Target, a LIC11966 family surface protein from Sphingobacteriaceae (possibly a single domain of it): MNSMTVINGGEKNITEMNSAMQAGDFDKAGKVQQEWSTALDKDIKKVEEIGDFNGDANLQTAILTGLKGYKKIVAEDYPKLIDLRKNKKEDPATEQQLLNNINNALEVMANGVNEASGKFERDHAKK

Starting binder, a nanobody of 112 residues: EVQLVESGGGLVQAGGSLRLSCVASGISFDLDFMAWYRQPPGNERDWVATILFDYTAYADSVKGRFTVSRDNAKNTLYLQMNSLEPEDTATYYCWDMKRGIWGQGTLVTVSS

The predicted pose of the binder on its target:
């Protein structure tokens, strides 16, 4: 049974998703996926409406890129993972690829925001 | 007008735990876009953790040991630090990314 290492991105949603799949409750896993996707849409819109973060378009762009990457894995990869486990398909290569995609999106968000935040801090350090 | 004040720092032995707080005051305040940085003695500020809405990110050096969280009702951001090591010694700062505001810092010293 594979659970994701605690990595960035919606700790509540990741915890609920992992718990549901570990319990074999794939109806709940599907509900979590839908609710998470809706919450990401709202968060993306909120960041778009804010605009530049304290005048830094690079920081806003990094946050948006990360959230949109999460939206992609939640909308595309998680449903495939849920289906694979619900139907008990013995396809370890596909399962591993889906887990790799999910983990990569989480790490891209963390690294992208960190890089943009560090650049922003250096560019505006004497506030 | 708007201020961030960190607290909870102090002297702790290696292997110990501390919980830092960052209290936001001033005008109505959301903590949706916050970060923790630290500045070891004689060094530059290093990123520690970020919280964006419910999404969190951690520097590799603190993953699995540190947890960022927030309580919007108390206008407080937290950093739970477990399994502390001497290299975690630093002044810890919270940062409001949306507003570009830094706190004044709280010193954490981890002894061997």
């Amino acid at each position: 049974m594979n659970s994701m290492t605690v990595i960035n991105g919606g700790e509540k949603n990741i915890t609920e998703m992992n718990s549901a799949m570990q319990a074999g409750d794939f109806d709940k896993a599907g509900k979590v996926q839908q609710e998470w996707s809706t919450a990401l849409d709202k968060d993306i819109k909120k960041v778009e409406e804010i605009g530049d973060f304290n005048g830094d378009a690079n920081l806003q762009t990094a946050i948006l890129t990360g959230l949109k990457g999460y939206k992609k894995i939640v909308a595309e990869d998680y449903p495939k993972l849920i289906d694979l486990r619900k139907n008990k398909k013995e396809d370890p290569a596909t399962e591993q690829q889906l887990l790799n995609n999910i983990n990569n999106a989480l790490e891209v968000m963390a690294n992208g925001v960190n890089e943009a935040s560090g650049k922003f801090e250096r560019d505006h350090a004497k506030k | 007008e708007v201020q961030l004040v960190e607290s909870g720092g102090g002297l702790v032995q290696a292997g110990g735990s501390l919980r830092l707080s960052c209290v936001a005051s001033g005008i109505s305040f959301d903590l949706d876009f916050m970060a923790w940085y630290r500045q070891p003695p004689g060094n530059e500020r290093d990123w520690v953790a970020t919280i964006l809405f419910d999404y969190t990110a951690y520097a590799d050096s603190v993953k699995g040991r540190f947890t960022v969280s927030r309580d919007n009702a108390k206008n407080t951001l937290y950093l739970q630090m477990n399994s502390l090591e001497p290299e975690d010694t630093a002044t810890y700062y919270c940062w409001d990314m949306k507003r570009g505001i830094w706190g004044q810092g709280t010193l954490v010293t981890v002894s061997s």

The site is a largely helical surface bordered by loops. Hydrophobic target residues such as Val47, Ile50, Ile63, Leu67, Tyr70 and Met109 lie alongside charged ones, including Asp43, Lys46 and Glu121. The starting nanobody meets them with its three CDR loops and part of its framework. Numbering is sequential along each chain, so it differs from standard antibody schemes.

All structures and binding effects described here are computed predictions rather than laboratory measurements. Each design makes replacements in the parent, meaning the best binder up to that point, and is compared with it.

## Design 1: position 99

With asparagine in place of Arg99, predicted binding to the target is better. This CDR3 residue only grazes target Asn54, both before and after, so its own contacts do not explain the gain. In CDR2, binder Phe53 picks up a contact with target Leu67. This design becomes the parent.

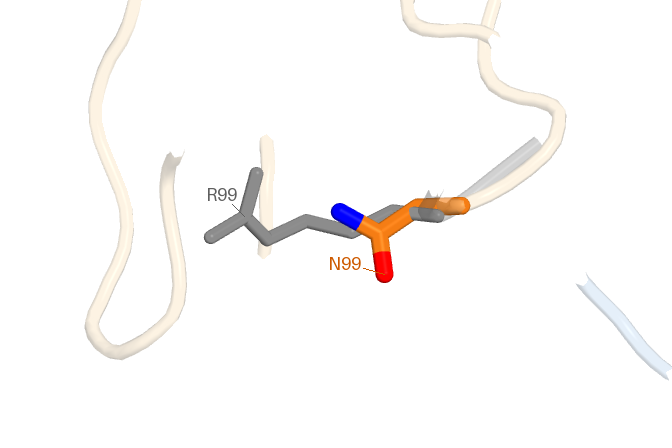
Asparagine in place of Arg99, with the old side chain gray and the new one orange; target residues, blue in the close-ups, are too distant to be drawn here. Only one of the repeated predictions is pictured each time, with dashes for its possible hydrogen bonds; the text counts only contacts that most of the models share.

## Design 2: positions 53 and 58

Scoring of glutamine in place of Phe53, together with lysine in place of Tyr58, puts predicted binding far below the parent's. The binder can no longer be placed reliably on the target. Of these CDR2 residues, Phe53 rests against target Asp43, Lys46, Val47 and Leu67, while Tyr58 has no consistent contact. Losing the Phe53 ring is the likelier cause, though the pair cannot be separated. The parent stays.

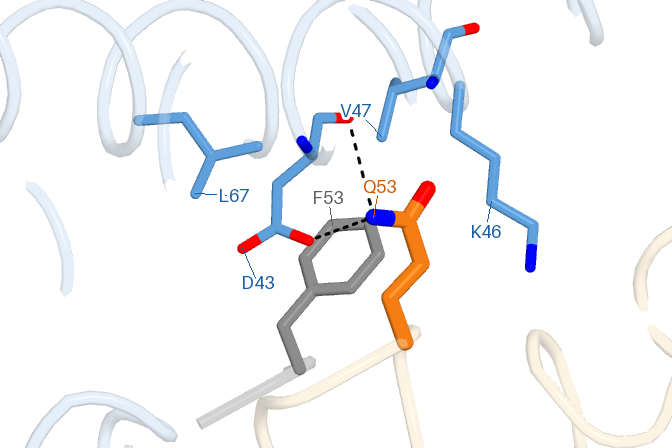
Glutamine in place of Phe53, with target Asp43, Lys46, Val47 and Leu67.

## Design 3: position 55

Swap in isoleucine in place of Tyr55 and the binder is predicted to end up weaker. The CDR2 tyrosine touches target Gly10, Leu40, Leu67, Tyr70 and Met109 and hydrogen-bonds to Trp36. Isoleucine keeps only Tyr70 and Met109. In this parent, the shorter side chain seems to leave too much of the hydrophobic patch uncovered, so tyrosine is retained.

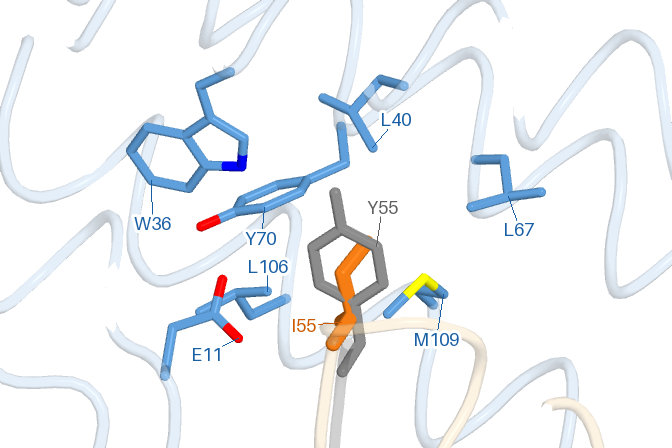
Isoleucine in place of Tyr55, with target residues including Trp36, Leu40, Leu67, Tyr70 and Met109.

## Design 4: position 55

Where glycine stands in place of Tyr55, computed affinity falls sharply, and the modelled complex becomes uncertain. Glycine has no side chain to offer target Leu67, Tyr70 or Met109, and it also makes a loop more flexible. Either effect could explain why it fares worse than isoleucine. The replacement is dropped.

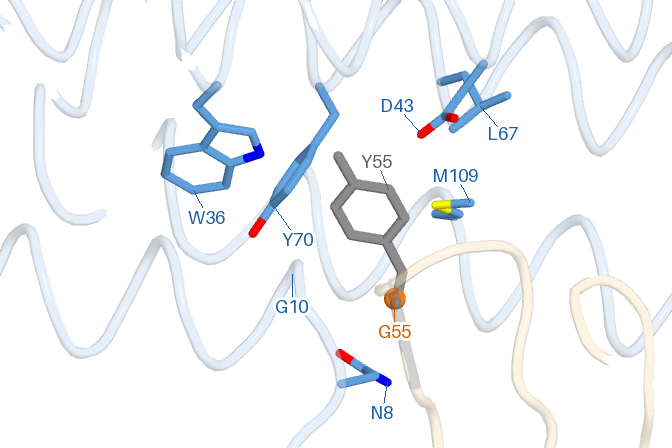
Glycine in place of Tyr55, laid onto the parent's pose, with target residues including Trp36, Leu67, Tyr70 and Met109.

## Design 5: positions 53 and 55

Given arginine in place of Phe53 and asparagine in place of Tyr55, the model expects greatly diminished binding and offers no dependable arrangement of the complex. Both aromatic rings give way to polar groups, which are costly to bury against residues like target Val47 and Leu67. Arginine could in principle pair with target Asp43, but Lys46 is also close. Each replacement's share is unknown, and neither is kept.

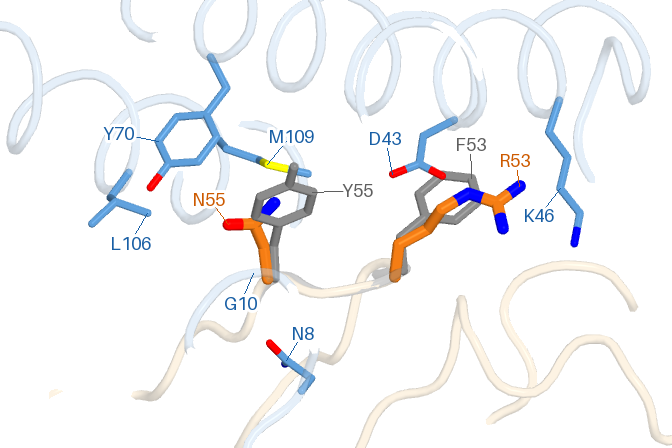
Arginine in place of Phe53 and asparagine in place of Tyr55, laid onto the parent's pose, with target residues including Asp43, Lys46, Tyr70 and Met109.

## Design 6: positions 33 and 55

With alanine in place of Phe33 and phenylalanine in place of Tyr55, predicted binding is essentially unaffected. In CDR1, the alanine loses target Val47 and Ile50 but still touches the target's Phe53. Binder Phe55 lacks the hydroxyl for bonding to target Trp36 and lies against Gly9, Gly66, Leu67, Tyr70 and Val113.

The whole nanobody settles differently: its Tyr37 reaches target Ala125, its Leu52 reaches Leu59, and its Phe53 trades Leu67 for Ile63. These new contacts may offset the losses, so neither replacement can be called neutral alone. The parent stays.

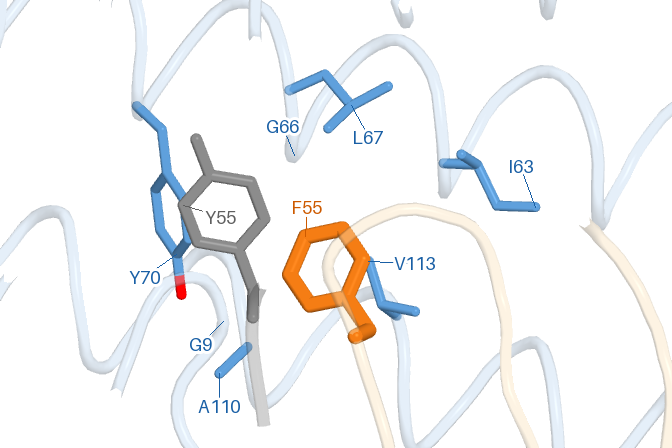
Phenylalanine in place of Tyr55, with target residues including Gly9, Gly66, Leu67, Tyr70 and Val113.

## Design 7: position 98

Threonine in place of Lys98 scores below the parent for predicted binding. The CDR3 lysine lies along the target's Ile50 and Phe53, and its backbone hydrogen-bonds to that of target Asn54. Threonine preserves the bond but loses the packing, which suggests that lysine's long hydrocarbon stem is useful here. Binder Trp47 gains a contact with target Met4, apparently too little to compensate. Lysine is retained.

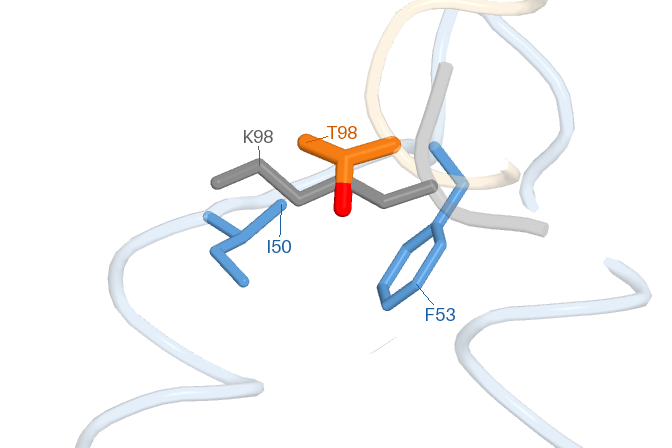
Threonine in place of Lys98, with target Ile50 and Phe53.

## Design 8: position 32

Put leucine in place of Asp32 and the model gives a weaker binder. The CDR1 aspartate forms a salt bridge with target Lys46, whereas the uncharged leucine finds no lasting partner. Binder Phe53 also loses target Leu67. The missing charge pair is the simplest explanation, and aspartate stays.

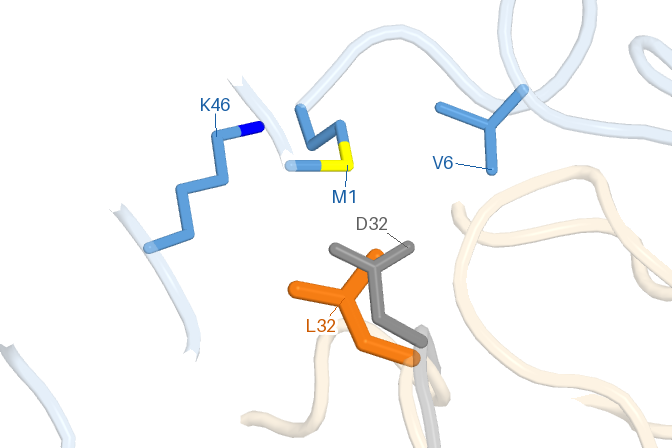
Leucine in place of Asp32, with target Met1, Val6 and Lys46.

## Design 9: position 53

Where tryptophan stands in place of Phe53, predicted affinity drops steeply, and no binding position emerges with confidence. Tryptophan is aromatic too, but its double ring may be too large for the space among target Asp43, Lys46, Val47 and Leu67. The parent is unchanged.

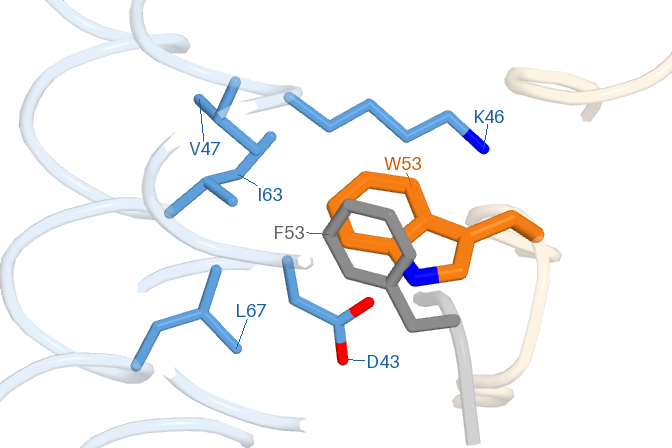
Tryptophan in place of Phe53, with target Asp43, Lys46, Val47, Ile63 and Leu67.

## Design 10: positions 53 and 97

Given leucine in place of both Phe53 and Met97, the model expects diminished binding. Binder Leu53 touches only target Asp43, giving up Lys46, Val47 and Leu67. In CDR3, Leu97 contacts target Phe120 where methionine contacted Leu59, and binder Trp95 gains target His124. The thinner packing at position 53 is a plausible cause, but Leu97 could contribute either way. Neither is carried forward.

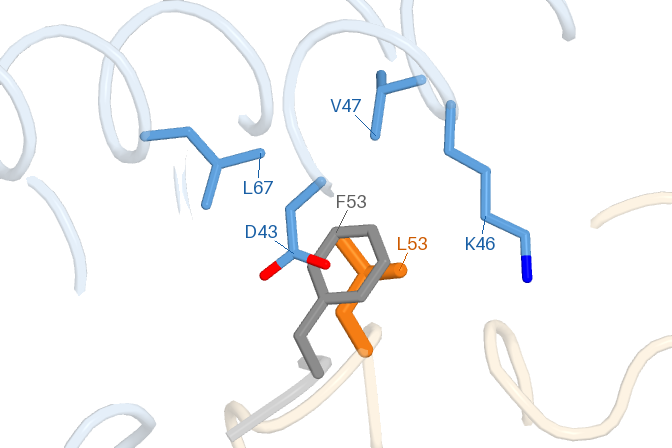
Leucine in place of Phe53, with target Asp43, Lys46, Val47 and Leu67.

## Design 11: position 53

With tyrosine in place of Phe53, predicted binding is much worse, and the model cannot settle on a complex. The only addition is a hydroxyl at the tip of the ring. Where phenylalanine meets target Val47 and Leu67, there may be neither room nor a hydrogen-bond partner for it. Phenylalanine stays.

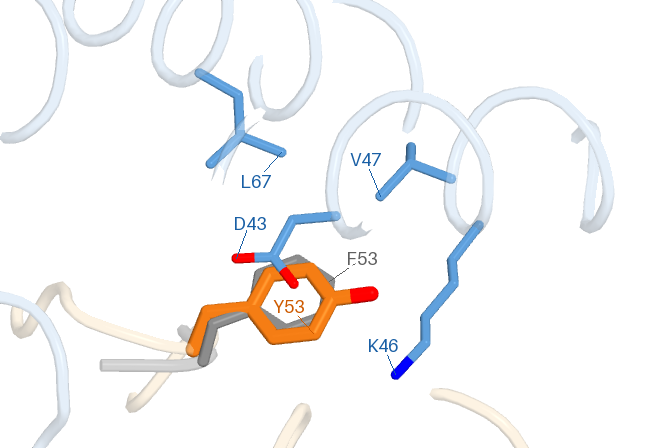
Tyrosine in place of Phe53, with target Asp43, Lys46, Val47 and Leu67.

## Design 12: position 100

Scoring of valine in place of Gly100 puts predicted binding below the parent's. The CDR3 glycine just brushes target Asn54 and Phe120, while valine presses against Asn54 and His124. Binder Lys98 loses its backbone bond to target Asn54, binder Phe53 loses Leu67, and framework Arg45 comes near the like-charged target Lys127. Valine may disturb the loop without supplying a polar bond in return. It is not kept.

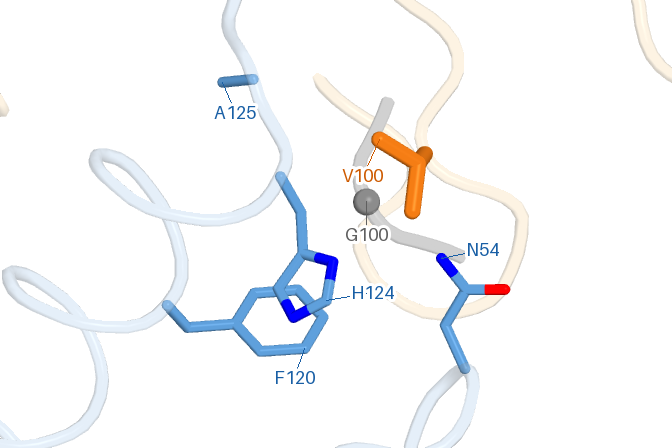
Valine in place of Gly100, with target Asn54, Phe120, His124 and Ala125.

## Design 13: position 100

Swap in histidine in place of Gly100 and the binder is predicted to end up stronger. Unlike glycine, histidine hydrogen-bonds to the backbone of the target's Phe53 and sits firmly against target Asp56 and Phe120. The backbone bond to target Asn54 passes from binder Lys98 to Asn99. Binder Trp102 gains a hydrogen bond to target Glu121, while Trp95 loses Phe120.

Set beside valine, this suggests that the position rewards a side chain able to hydrogen-bond with the target loop. This design becomes the parent.

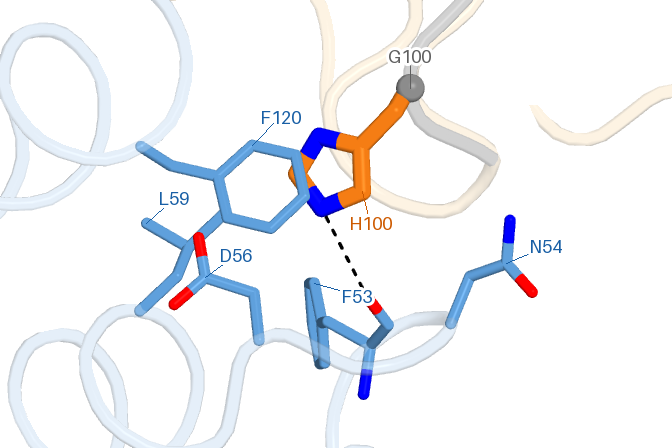
Histidine in place of Gly100, with target Phe53, Asn54, Asp56, Leu59 and Phe120.

## Design 14: position 53

Where leucine alone stands in place of Phe53, computed affinity plunges, and the binder's placement becomes unreliable. Leucine is hydrophobic, but its branched shape probably cannot reproduce the fit of a flat ring against target Asp43, Lys46, Val47 and Leu67. The loss is larger than in design 10, which had a different parent and also carried Leu97. The replacement is dropped.

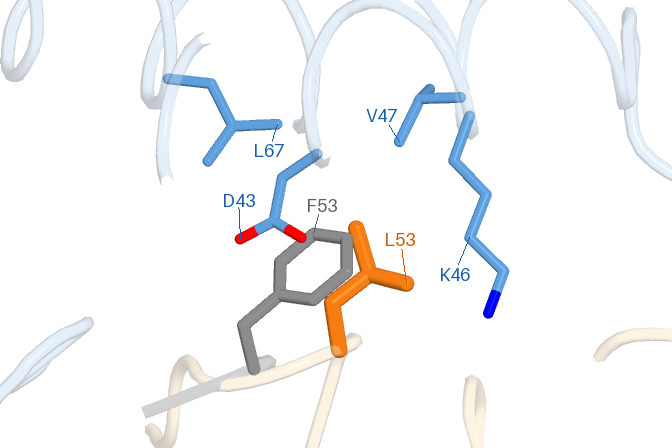
Leucine in place of Phe53, with target Asp43, Lys46, Val47 and Leu67.

## Design 15: position 57

Given phenylalanine in place of Ala57, the model expects improved binding. The CDR2 alanine touches only target Ala110, while the ring also covers Asn8, Met109 and Val113, apparently filling spare room on a mostly hydrophobic surface.

In the framework, Tyr37 gains a hydrogen bond to the backbone of target Ser117, and both Tyr37 and Arg45 come to rest against Glu121. The gain comes even though binder Phe53 loses target Leu67 and Tyr55 loses Leu40 and Met109. This design becomes the parent.

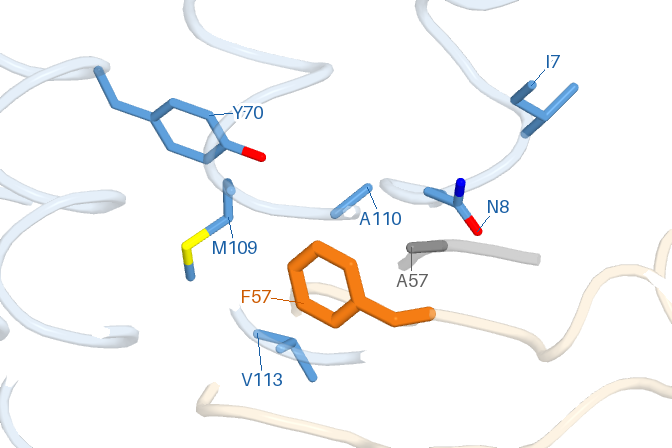
Phenylalanine in place of Ala57, with target residues including Asn8, Met109, Ala110 and Val113.

## Design 16: position 53

With histidine in place of Phe53, predicted binding is far worse, and the modelled complex is not trustworthy. Histidine offers a flat ring, but a smaller and more polar one than the ring lying against target Asp43, Lys46 and Val47. Together with the other variants, this suggests that both shape and nonpolar character matter here. The parent stays.

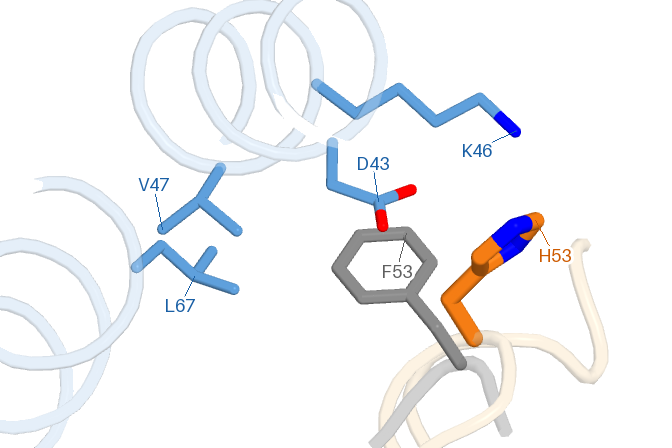
Histidine in place of Phe53, with target Asp43, Lys46, Val47 and Leu67.

## Design 17: position 54

Proline in place of Asp54 scores far below the parent for predicted binding. The CDR2 aspartate sits against target Glu11, an unfavorable pairing of like charges. Proline removes that pairing and touches Gly9 instead, but the nanobody moves. Binder Tyr55 regains target Gly10 and Met109, while binder Phe53 comes away from Asp43, Lys46 and Val47. Proline's rigid backbone probably reshapes the loop and unseats its neighbor. Aspartate is retained.

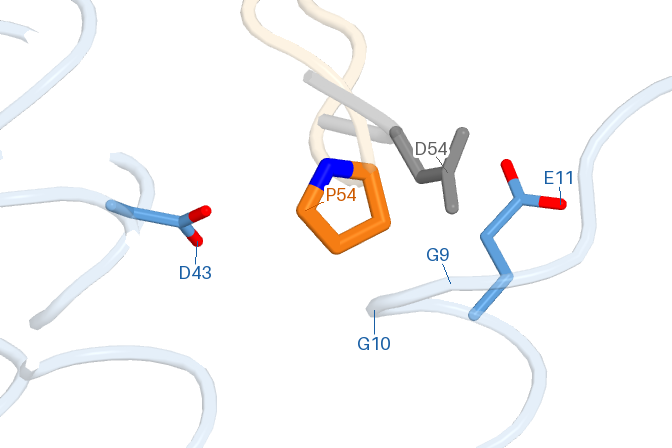
Proline in place of Asp54, with target Gly9, Gly10, Glu11 and Asp43.

## Design 18: position 55

Put valine in place of Tyr55 and the nanobody is predicted to bind much like the parent. Tyrosine here contacts target Glu11, Ile14, Leu67 and Tyr70 and bonds to Trp36, while valine touches only Gly9 and Tyr70. Binder Phe53 regains target Leu67, Trp95 gains Ser117, and His100 trades the target's Phe53 and Asn54 for Asp56. Binder Tyr37 loses its bond to target Ser117.

The tie contrasts with isoleucine's loss in design 3. One possible reason is that binder Phe57 now covers target Met109, leaving less to depend on position 55. The parent keeps its tyrosine.

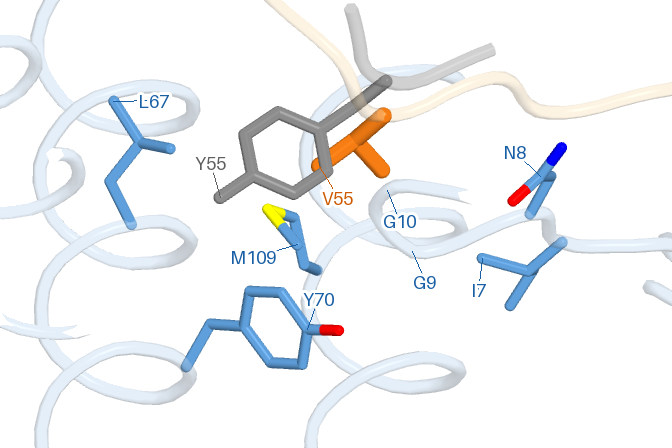
Valine in place of Tyr55, with target residues including Gly9, Leu67, Tyr70 and Met109.

## Design 19: positions 95 and 100

Where histidine stands in place of Trp95 and glutamine in place of His100, predicted affinity climbs. In CDR3, Trp95 lies against target Phe120, which the smaller histidine only skims. Gln100 preserves the hydrogen bond to the backbone of the target's Phe53 and the contacts with Asn54 and Phe120, though it no longer packs against Phe53 itself. The contacts do not account for the gain, and neither replacement can be credited alone. Both are carried forward.

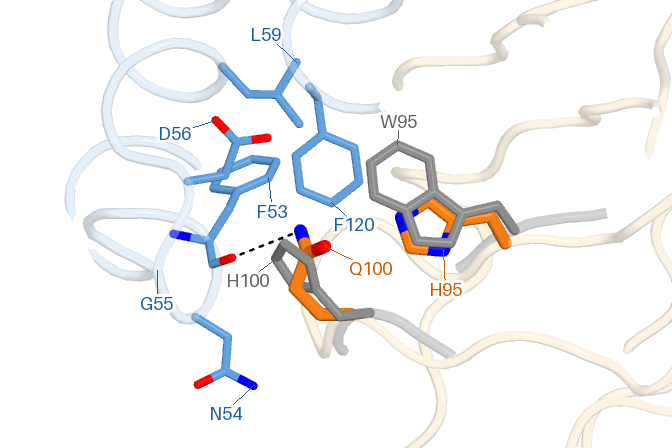
Histidine in place of Trp95 and glutamine in place of His100, with target residues including Phe53, Asn54, Asp56 and Phe120.

## The best design and what the target wants

Design 19 is the best overall: EVQLVESGGGLVQAGGSLRLSCVASGISFDLDFMAWYRQPPGNERDWVATILFDYTFYADSVKGRFTVSRDNAKNTLYLQMNSLEPEDTATYYCHDMKNQIWGQGTLVTVSS

It differs from the starting nanobody by Phe57, His95, Asn99 and Gln100. Its predicted binding is far better, and its interface is modelled with confidence.

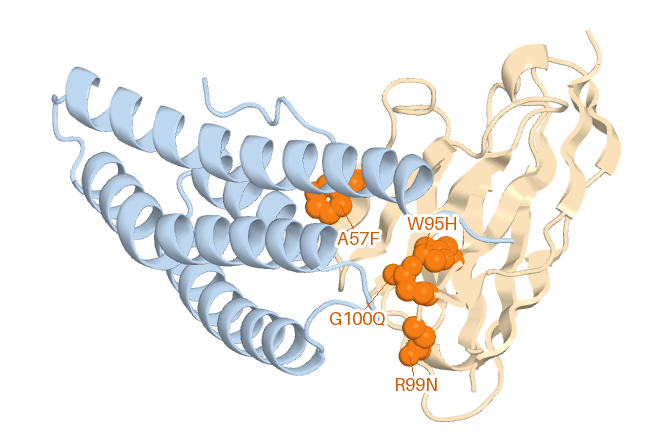
The final complex, with the target pale blue, the binder pale orange and the side chains that differ from the start as orange spheres.

The predictions favor a hydrophobic center supplied by CDR2. Binder position 53 calls for phenylalanine, lying against target Asp43, Lys46 and Val47, as every design that replaces it loses ground. Position 57 benefits from a ring over target Met109, Ala110 and Val113. Position 55 is more forgiving: tyrosine serves well against target Leu67 and Tyr70, and valine matches it in a parent carrying Phe57.

Around that center, the predictions favor an acidic residue at binder position 32 facing target Lys46, which Asp30 also pairs with in the final complex. They favor a long side chain at position 98 along target Ile50, and a hydrogen-bond donor at position 100 for the backbone of the target's Phe53. Asparagine is preferred to arginine at position 99, for reasons that remain unclear.

The choices to avoid, on these predictions, are larger, smaller or more polar residues at binder position 53, proline at 54, glycine at 55, leucine at 32, threonine at 98 and valine at 100.